A phenylalanine sits on one helix of our target, a hydrolase from Pseudomonadota, with aliphatic side chains beside it and a cluster of aspartates nearby. Facing it is a minibinder of 79 residues.

The target's sequence is: MTTQFNNNNNNIDKNSALLVMDFQTTILNNFLPQDRAEDVIRNTSSLISATRAAGIPIIYVSVEFREGYPEVSQNNIIFSSIKDNGILITNSESSAIHDDIFPQENEIVIIKRRVGAFSFTELEMVLRTQGIETLILAGVTTSGVILSTVSQAFDLDYRLVIASDCCADPDHDTHVFLLEKILSQHAVVTSSSEISKYWV

The starting binder's sequence is: GPKTFAQKLEEQTIYAFDNGDLDAFFYFFWAVSVYRNPEGGMFELSDDDLAELKAVLIKVARKYFSPEAAEDLIELLNS

Predicted structure:
């Protein structure tokens, strides 16, 4: 079940921001099939360009850890595995944002140490300070950062729009299930091309 | 012996669901994705590990989701 983008209350050009989350080389190269990684990068790069042209703010989110992983608990099955594989170290190739997605100098990059973009970050402070009420979400993976961030942001009273072709998951069937059955209950799920029409 | 991947996941996920932790759904669906694409992740999971993980995911689905949603999730896990 997918909520139509053109329903009332979907004024995405009113106090909106695009969140571009976890478009990092290690995540793209290791967690996604190559063709889906290429597609999601292309679609997201196009959405970023349209959003910039419309003057809508873009906020980047990246996951990174310090050398020695002081932020990682062995009780966390996901991040203990990140530590064991030695990836996503700050200022390393594995944590680098993909060149085609890379932020401009004036675009904020929020660093997280958990899956959701709000977990122990300054994201909410930045959003509230800028008067943002609507979040447009692009990110990898759908079962990871997108799902976690939607759950957090919904309980913080944000209006949510998911750019469905700017999200991807290691398993495409899980990606489709999440968008159609779970995320659609908390967010408007629509294509980047539909979102870009509002930037006119 | 030491806890299996599936046992660790079950403990973390059930604890999160029981305490109203918003990350509960993330742990569950992340694990669904790992189960369905074991070669694309960072984990080396044997056939026994995958069978145990599937059983855990079905158990969690039946416990914390509506009957209709659980049935859809079981179908996804079997596909």
């Amino acid at each position: 079940m997918t909520t139509q983008f053109n329903n009332n209350n979907n004024n995405i050009d009113k106090n909106s921001a695009l969140l571009v989350m976890d478009f990092q080389t290690t995540i793209l190269n290791n967690f996604l099939p190559q063709d889906r990684a290429e597609d999601v990068i292309r679609n997201t790069s196009s959405l970023i360009s349209a959003t910039r042209a419309a003057g809508i703010p873009i906020i980047y989110v990246s996951v990174e850890f310090r050398e020695g992983y002081p932020e990682v608990s062995q009780n966390n099955i996901i991040f203990s595995s990140i530590k064991d594989n030695g990836i996503l170290i700050t200022n390393s190739e594995s944590s680098a944002i993909h060149d085609d997605i890379f932020p401009q100098e004036n675009e904020i990059v929020i660093i997280k140490r958990r899956v959701g973009a709000f977990s122990f970050t300054e994201l909410e402070m930045v959003l509230r300070t800028q008067g943002i009420e609507t979040l447009i979400l692009a990110g990898v993976t759908t079962s990871g950062v997108i799902l976690s961030t939607v759950s957090q942001a919904f309980d913080l009273d944000y209006r949510l729009v998911i750019a469905s072709d700017c999200c991807a998951d290691p398993d495409h069937d899980t990606h489709v299930f999440l968008l159609e059955k779970i995320l659609s209950q908390h967010a408007v799920v629509t294509s980047s091309s539909e979102i870009s029409k509002y930037w006119v | 012996g030491p806890k299996t991947f599936a046992q660790k996941l079950e403990e973390q996920t059930i604890y999160a669901f029981d305490n109203g932790d918003l990350d509960a759904f993330f742990y569950f669906f992340w694990a669904v994705s790992v189960y369905r694409n074991p070669e694309g992740g960072m984990f080396e999971l044997s056939d026994d590990d995958l069978a145990e993980l599937k059983a855990v995911l079905i158990k969690v689905a039946r416990k914390y989701f509506s009957p209709e949603a659980a049935e859809d999730l079981i179908e996804l896990l079997n596909s």

That phenylalanine is the target's F177. The binder reaches it with helices 2 and 4, while helix 1 and the loop after helix 2 meet other parts of the site. Every mutation is made in the binder, and each design is built on the running best and compared with it. All structures and outcomes here are computed, with nothing measured at the bench.

What happens with L9->V + G41->H, when L9 in helix 1 only grazes the target's I77 and G41 in the loop has no steady partner? The design comes out far ahead in the prediction and becomes the running best. V9 still grazes I77, while H41 rests against the target's P170. A ring lying on proline plausibly adds useful packing, though the two mutations cannot be credited separately.

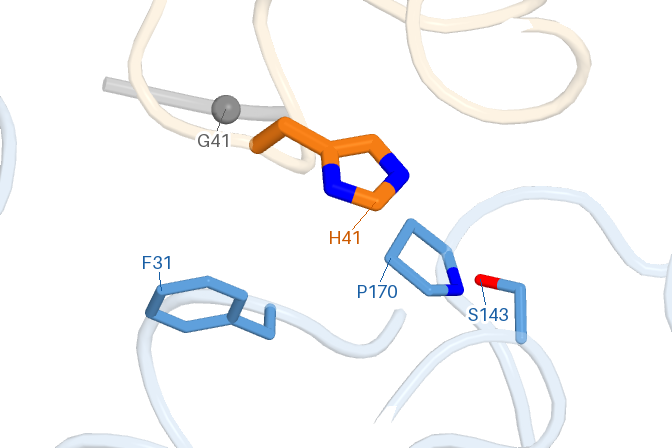
G41->H with the target's F31, S143 and P170, showing the old residue in gray, the new side chain in orange and target residues in blue. Only one of the repeated predictions is pictured each time, with dashes for its possible hydrogen bonds; the description keeps to bonds found in a majority of the models.

What about A69->M + L73->I in helix 4, where A69 makes no lasting contact and L73 leans on the target's F177? Predicted affinity is higher, and both mutations are carried forward. I73 stays on F177, and M69 reaches the target's F177 and I182. The longer side chain probably covers hydrophobic surface that alanine leaves open, although I73 may contribute too.

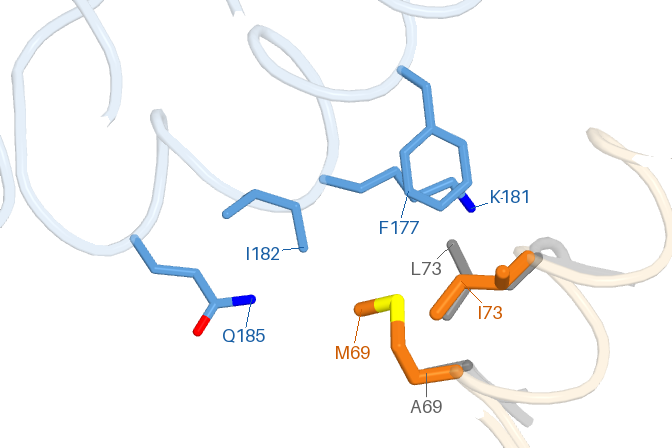
A69->M + L73->I beside the target's F177, K181, I182 and Q185.

The binder's S33 hydrogen-bonds to the target's D169 and touches T174, while H41 lies on P170. How does S33->K + H41->M fare? It falls far behind in the prediction. K33 forms a salt bridge with the target's D171, M41 finds no steady partner, and the binder shifts. The new charge pair seemingly cannot repay the lost hydrogen bond and ring packing, but either mutation could be responsible.

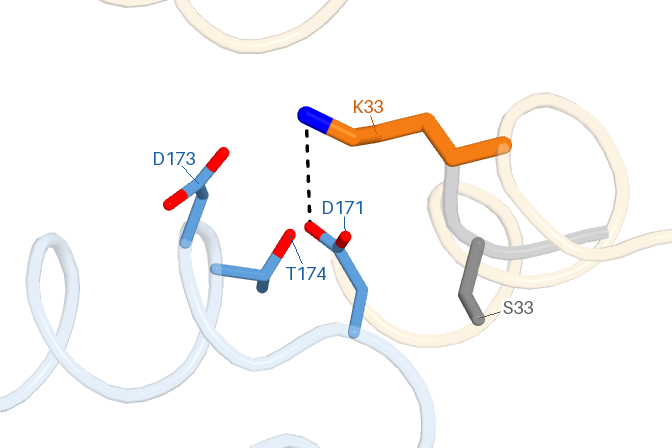
S33->K near the target's D171, D173 and T174.

What follows from F5->V + F29->N, given that F5 touches the target's I77 and F29 nestles among its L147, F177, L178 and I182? Predicted affinity is much lower. V5 loses touch with the target, and N29 keeps only L178. A small polar amide is probably a poor filling for so oily a patch, though the loss at position 5 may matter as well.

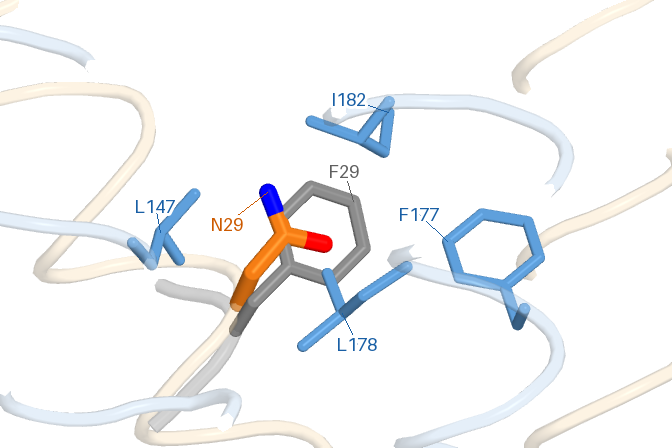
F29->N among the target's L147, F177, L178 and I182.

The binder's R36 forms salt bridges with the target's D171 and D173. What does R36->N do? The prediction is about level, so the running best stands. N36 hydrogen-bonds to D171, and the binder's S79 picks up a hydrogen bond to D173. Neutral hydrogen bonds can apparently stand in for charge pairs along this acidic stretch.

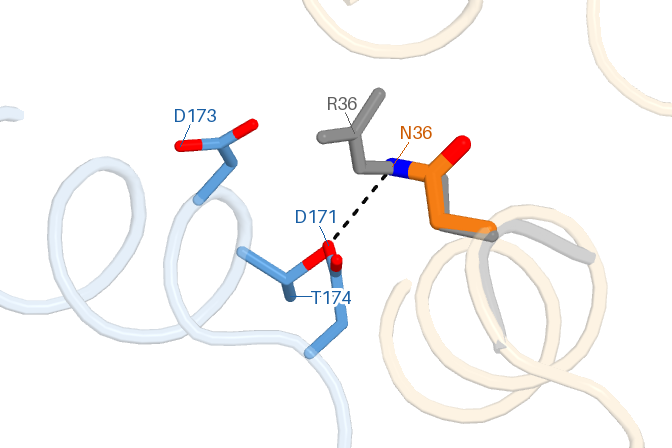
R36->N facing the target's D171, D173 and T174.

How about W30->F, exchanging one aromatic for another where helix 2 lies against the target's I77 and I78? This design comes out far behind in the prediction. The binder cannot be placed reliably, so there are no new contacts to read. Since the mutation stands alone, we can infer that the size or shape of the indole matters beyond aromatic character.

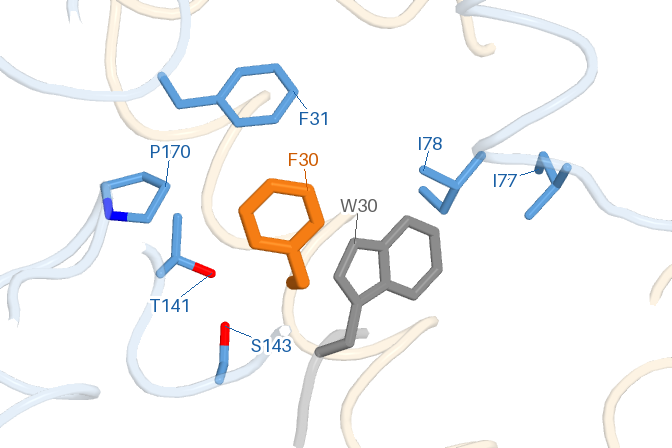
W30->F with the target's F31, I77, I78, T141, S143 and P170.

The binder's Q12 brushes the target's N75, and its L76 lies against the target's D173 and F177. Where does Q12->Y + L76->K land? Its predicted affinity is far lower, and its position on the target is uncertain. Lysine might pair with aspartate, but it may serve the neighbouring ring less well than leucine does. The bulky Y12 is another possible cause.

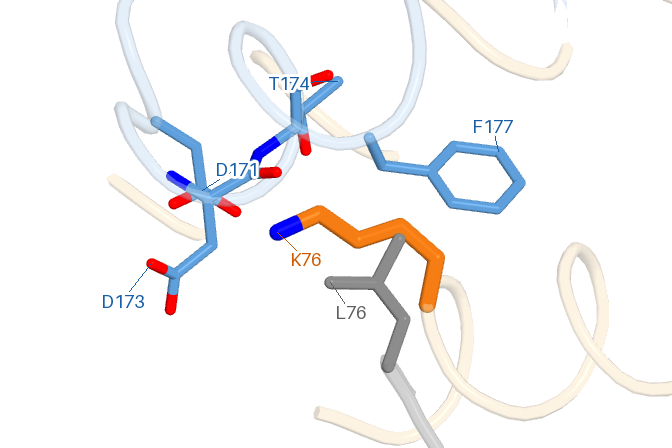
L76->K beside the target's D171, D173, T174 and F177.

What should we expect of W30->Q + G40->L, with W30 on the target's I77 and I78, and G40 skimming its N30, F31 and P170? The prediction puts it far behind. The binder settles differently: Q30 hydrogen-bonds to the target's T141 and touches F31, S143 and P170, while L40 meets the target's F31, L32 and P33. These additions may fail to replace tryptophan's packing on the isoleucines, or the loop may need glycine's flexibility.

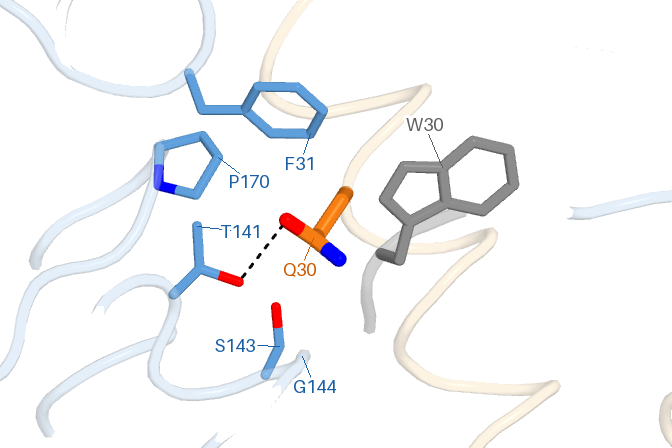
W30->Q with the target's F31, T141, S143, G144 and P170.

Just after helix 2, the binder's N37 hydrogen-bonds to the backbone of the target's P170. What comes of N37->S? Predicted affinity is much lower, and no dependable arrangement of the complex emerges. Serine can also donate a hydrogen bond, but it is shorter and probably cannot span the same gap.

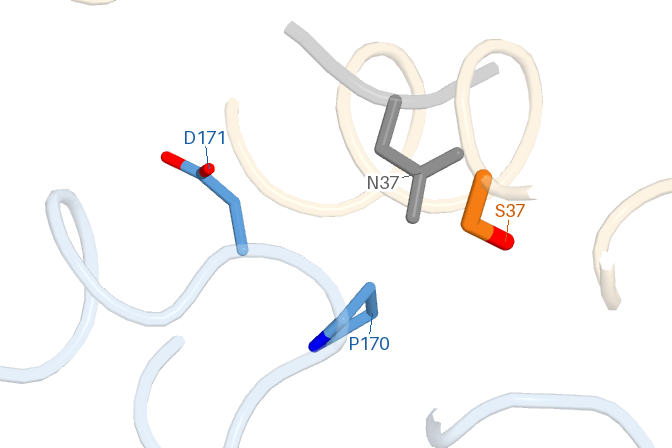
N37->S next to the target's P170 and D171.

And L76->T, at the leucine that touches the target's D173 and F177? It comes out far behind in the prediction, with a placement too doubtful to show contacts. Threonine is shorter, more polar and less suited to a helix. Together with the lysine design, this suggests that the position prefers a sizeable nonpolar side chain.

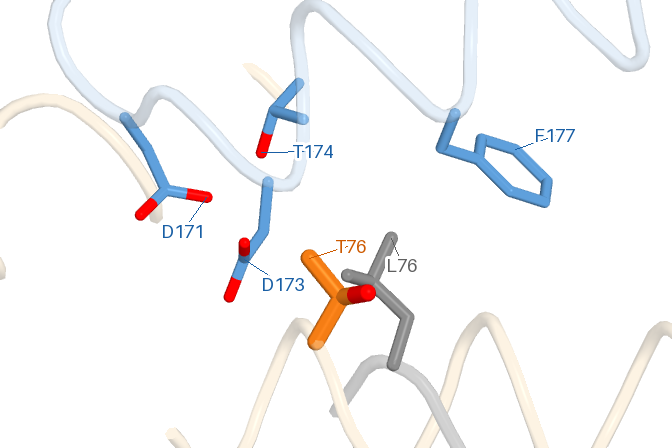
L76->T near the target's D171, D173, T174 and F177.

The binder's F26 fits among the target's I78, V115, S143, G144, L147 and S148. What does a hydroxyl do here, through F26->Y? Predicted affinity is essentially unchanged, and the mutation is not kept. Y26 holds the same neighbours except L147. The hydroxyl gains no hydrogen bond to the target, so it seems to be tolerated without adding anything.

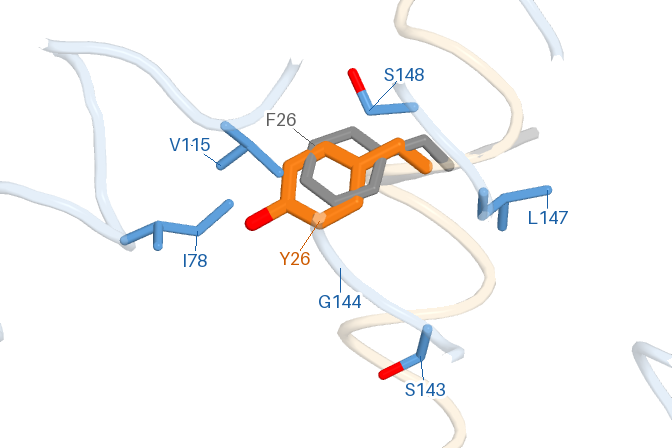
F26->Y among the target's I78, V115, S143, G144, L147 and S148.

How does R36->N + M42->V compare, when R36 pairs with the target's D171 and D173, and M42 reaches its F31, N85 and I87? It comes out behind in the prediction. N36 again hydrogen-bonds to D171, but V42 touches only F31. Because R36->N alone makes little difference, valine's shorter reach is the likely cost.

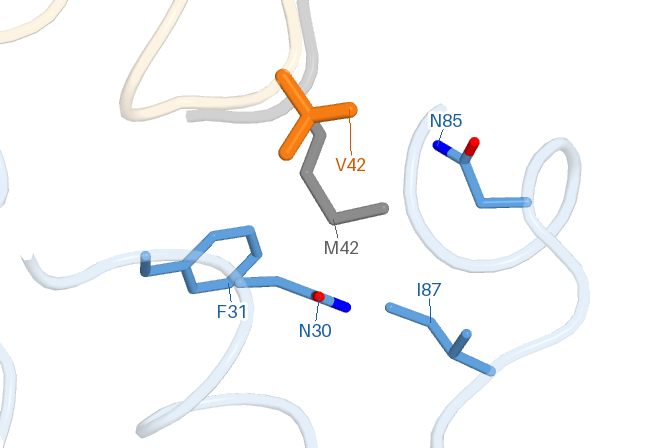
M42->V with the target's N30, F31, N85 and I87.

Take W30->M + M42->H, replacing the tryptophan on the target's I77 and I78 and the methionine on its F31, N85 and I87. Which way does it go? Predicted affinity is far lower, and the binder has no well-defined position. The result fits the other designs that replace W30, but a rigid, more polar histidine at 42 could also be to blame.

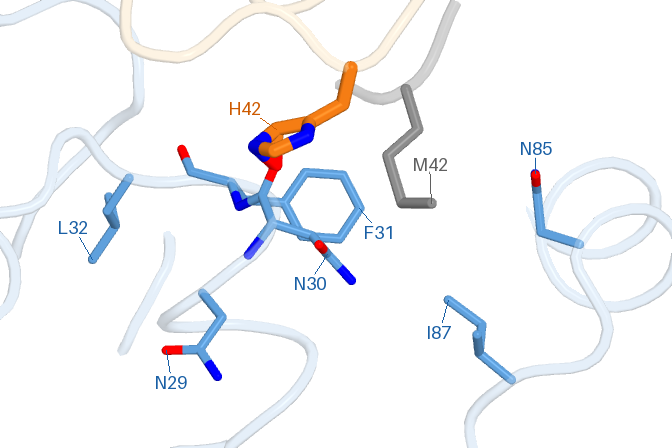
M42->H near the target's N29, N30, F31, L32, N85 and I87.

What of T13->V + F26->M, where T13 in helix 1 has no steady contact with the target and F26 fills the space around its I78, V115 and L147? The pair falls far behind in the prediction. The modelled complex is too uncertain for contacts to explain why, and this design alone cannot tell us which mutation is responsible.

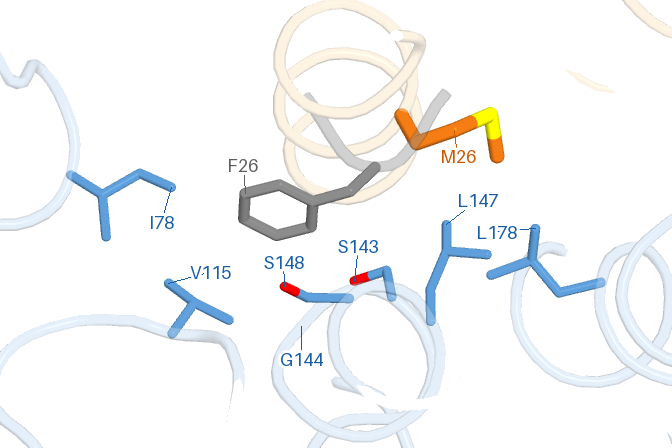
F26->M with the target's I78, V115, S143, G144, L147, S148 and L178.

Suppose the mutations are R36->N + M42->Q, again changing the arginine on the target's aspartates and the methionine on its F31, N85 and I87. What then? Predicted affinity is much lower. N36 hydrogen-bonds to the target's D171 and T174, the binder's S33 loses T174, and Q42 retains only F31. Glutamine is about as long as methionine, so position 42 seems to need nonpolar character as well as reach.

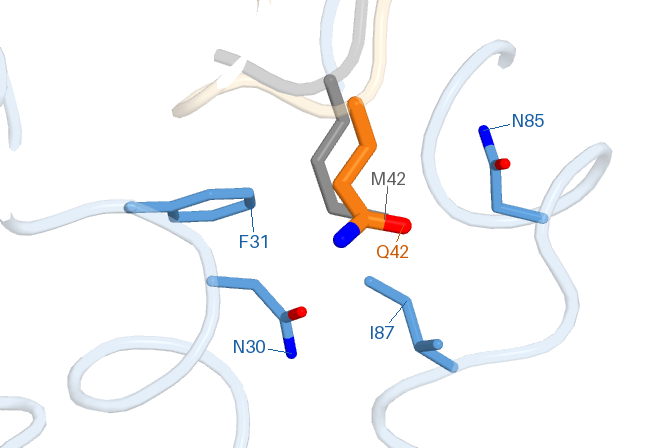
M42->Q beside the target's N30, F31, N85 and I87.

The binder's loop residue F43 rests on the target's S81. What is the effect of F43->M? The design comes out roughly even in the prediction, leaving the running best in place. M43 makes only glancing contact with the target's I77 and S81, which suggests that the ring's packing here contributes little.

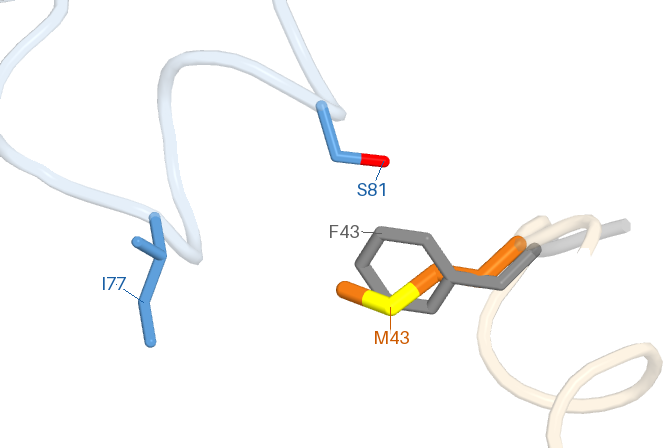
F43->M next to the target's I77 and S81.

What does F26->M do by itself, replacing the ring that meets the target's I78, V115, S143, G144, L147 and S148? It comes out ahead in the prediction and becomes the running best. M26 keeps all those neighbours but S143, while the binder's D23 gains a hydrogen bond to S148 and its Q12 settles on the target's I77. A flexible chain may fit this space better than either aromatic ring. The result also points to T13->V, at least alongside M26, as the liability in the earlier pair.

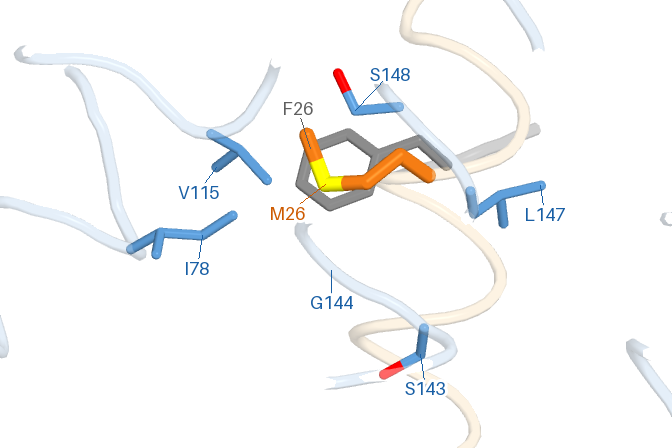
F26->M among the target's I78, V115, S143, G144, L147 and S148.

The best design overall carries L9->V + F26->M + G41->H + A69->M + L73->I. Its interface is modelled with confidence, and its predicted affinity is far higher than that of the start.

Its sequence is: GPKTFAQKVEEQTIYAFDNGDLDAFMYFFWAVSVYRNPEGHMFELSDDDLAELKAVLIKVARKYFSPEMAEDIIELLNS

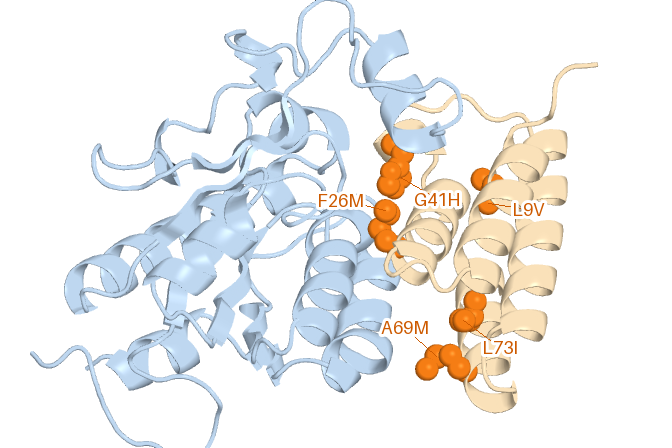
The whole final complex, with the target in pale blue, the binder in pale orange and the side chains that differ from the start as orange spheres.

So what does this target want from a binder? The predictions favor a hydrophobic face on helix 2: tryptophan at 30 against the target's I77 and I78, methionine at 26 beside its V115 and L147, and probably phenylalanine at 29 in the patch around its F177. They favor covering that same ring from helix 4, with leucine at 76 and the jointly introduced M69 and I73.

In the binder's loop, the predictions favor asparagine at 37 for its bond to the target's backbone and a long nonpolar side chain at 42. Histidine at 41 on the target's P170 and serine at 33 on its D169 also look useful, though that evidence comes from paired mutations. Binder positions 36 and 43 are more forgiving, accepting asparagine and methionine respectively. The changes to avoid, on these predictions, are shrinking W30 or N37, putting short or polar side chains at 42 or 76, and probably placing valine at 13, even though that position has no steady contact with the target.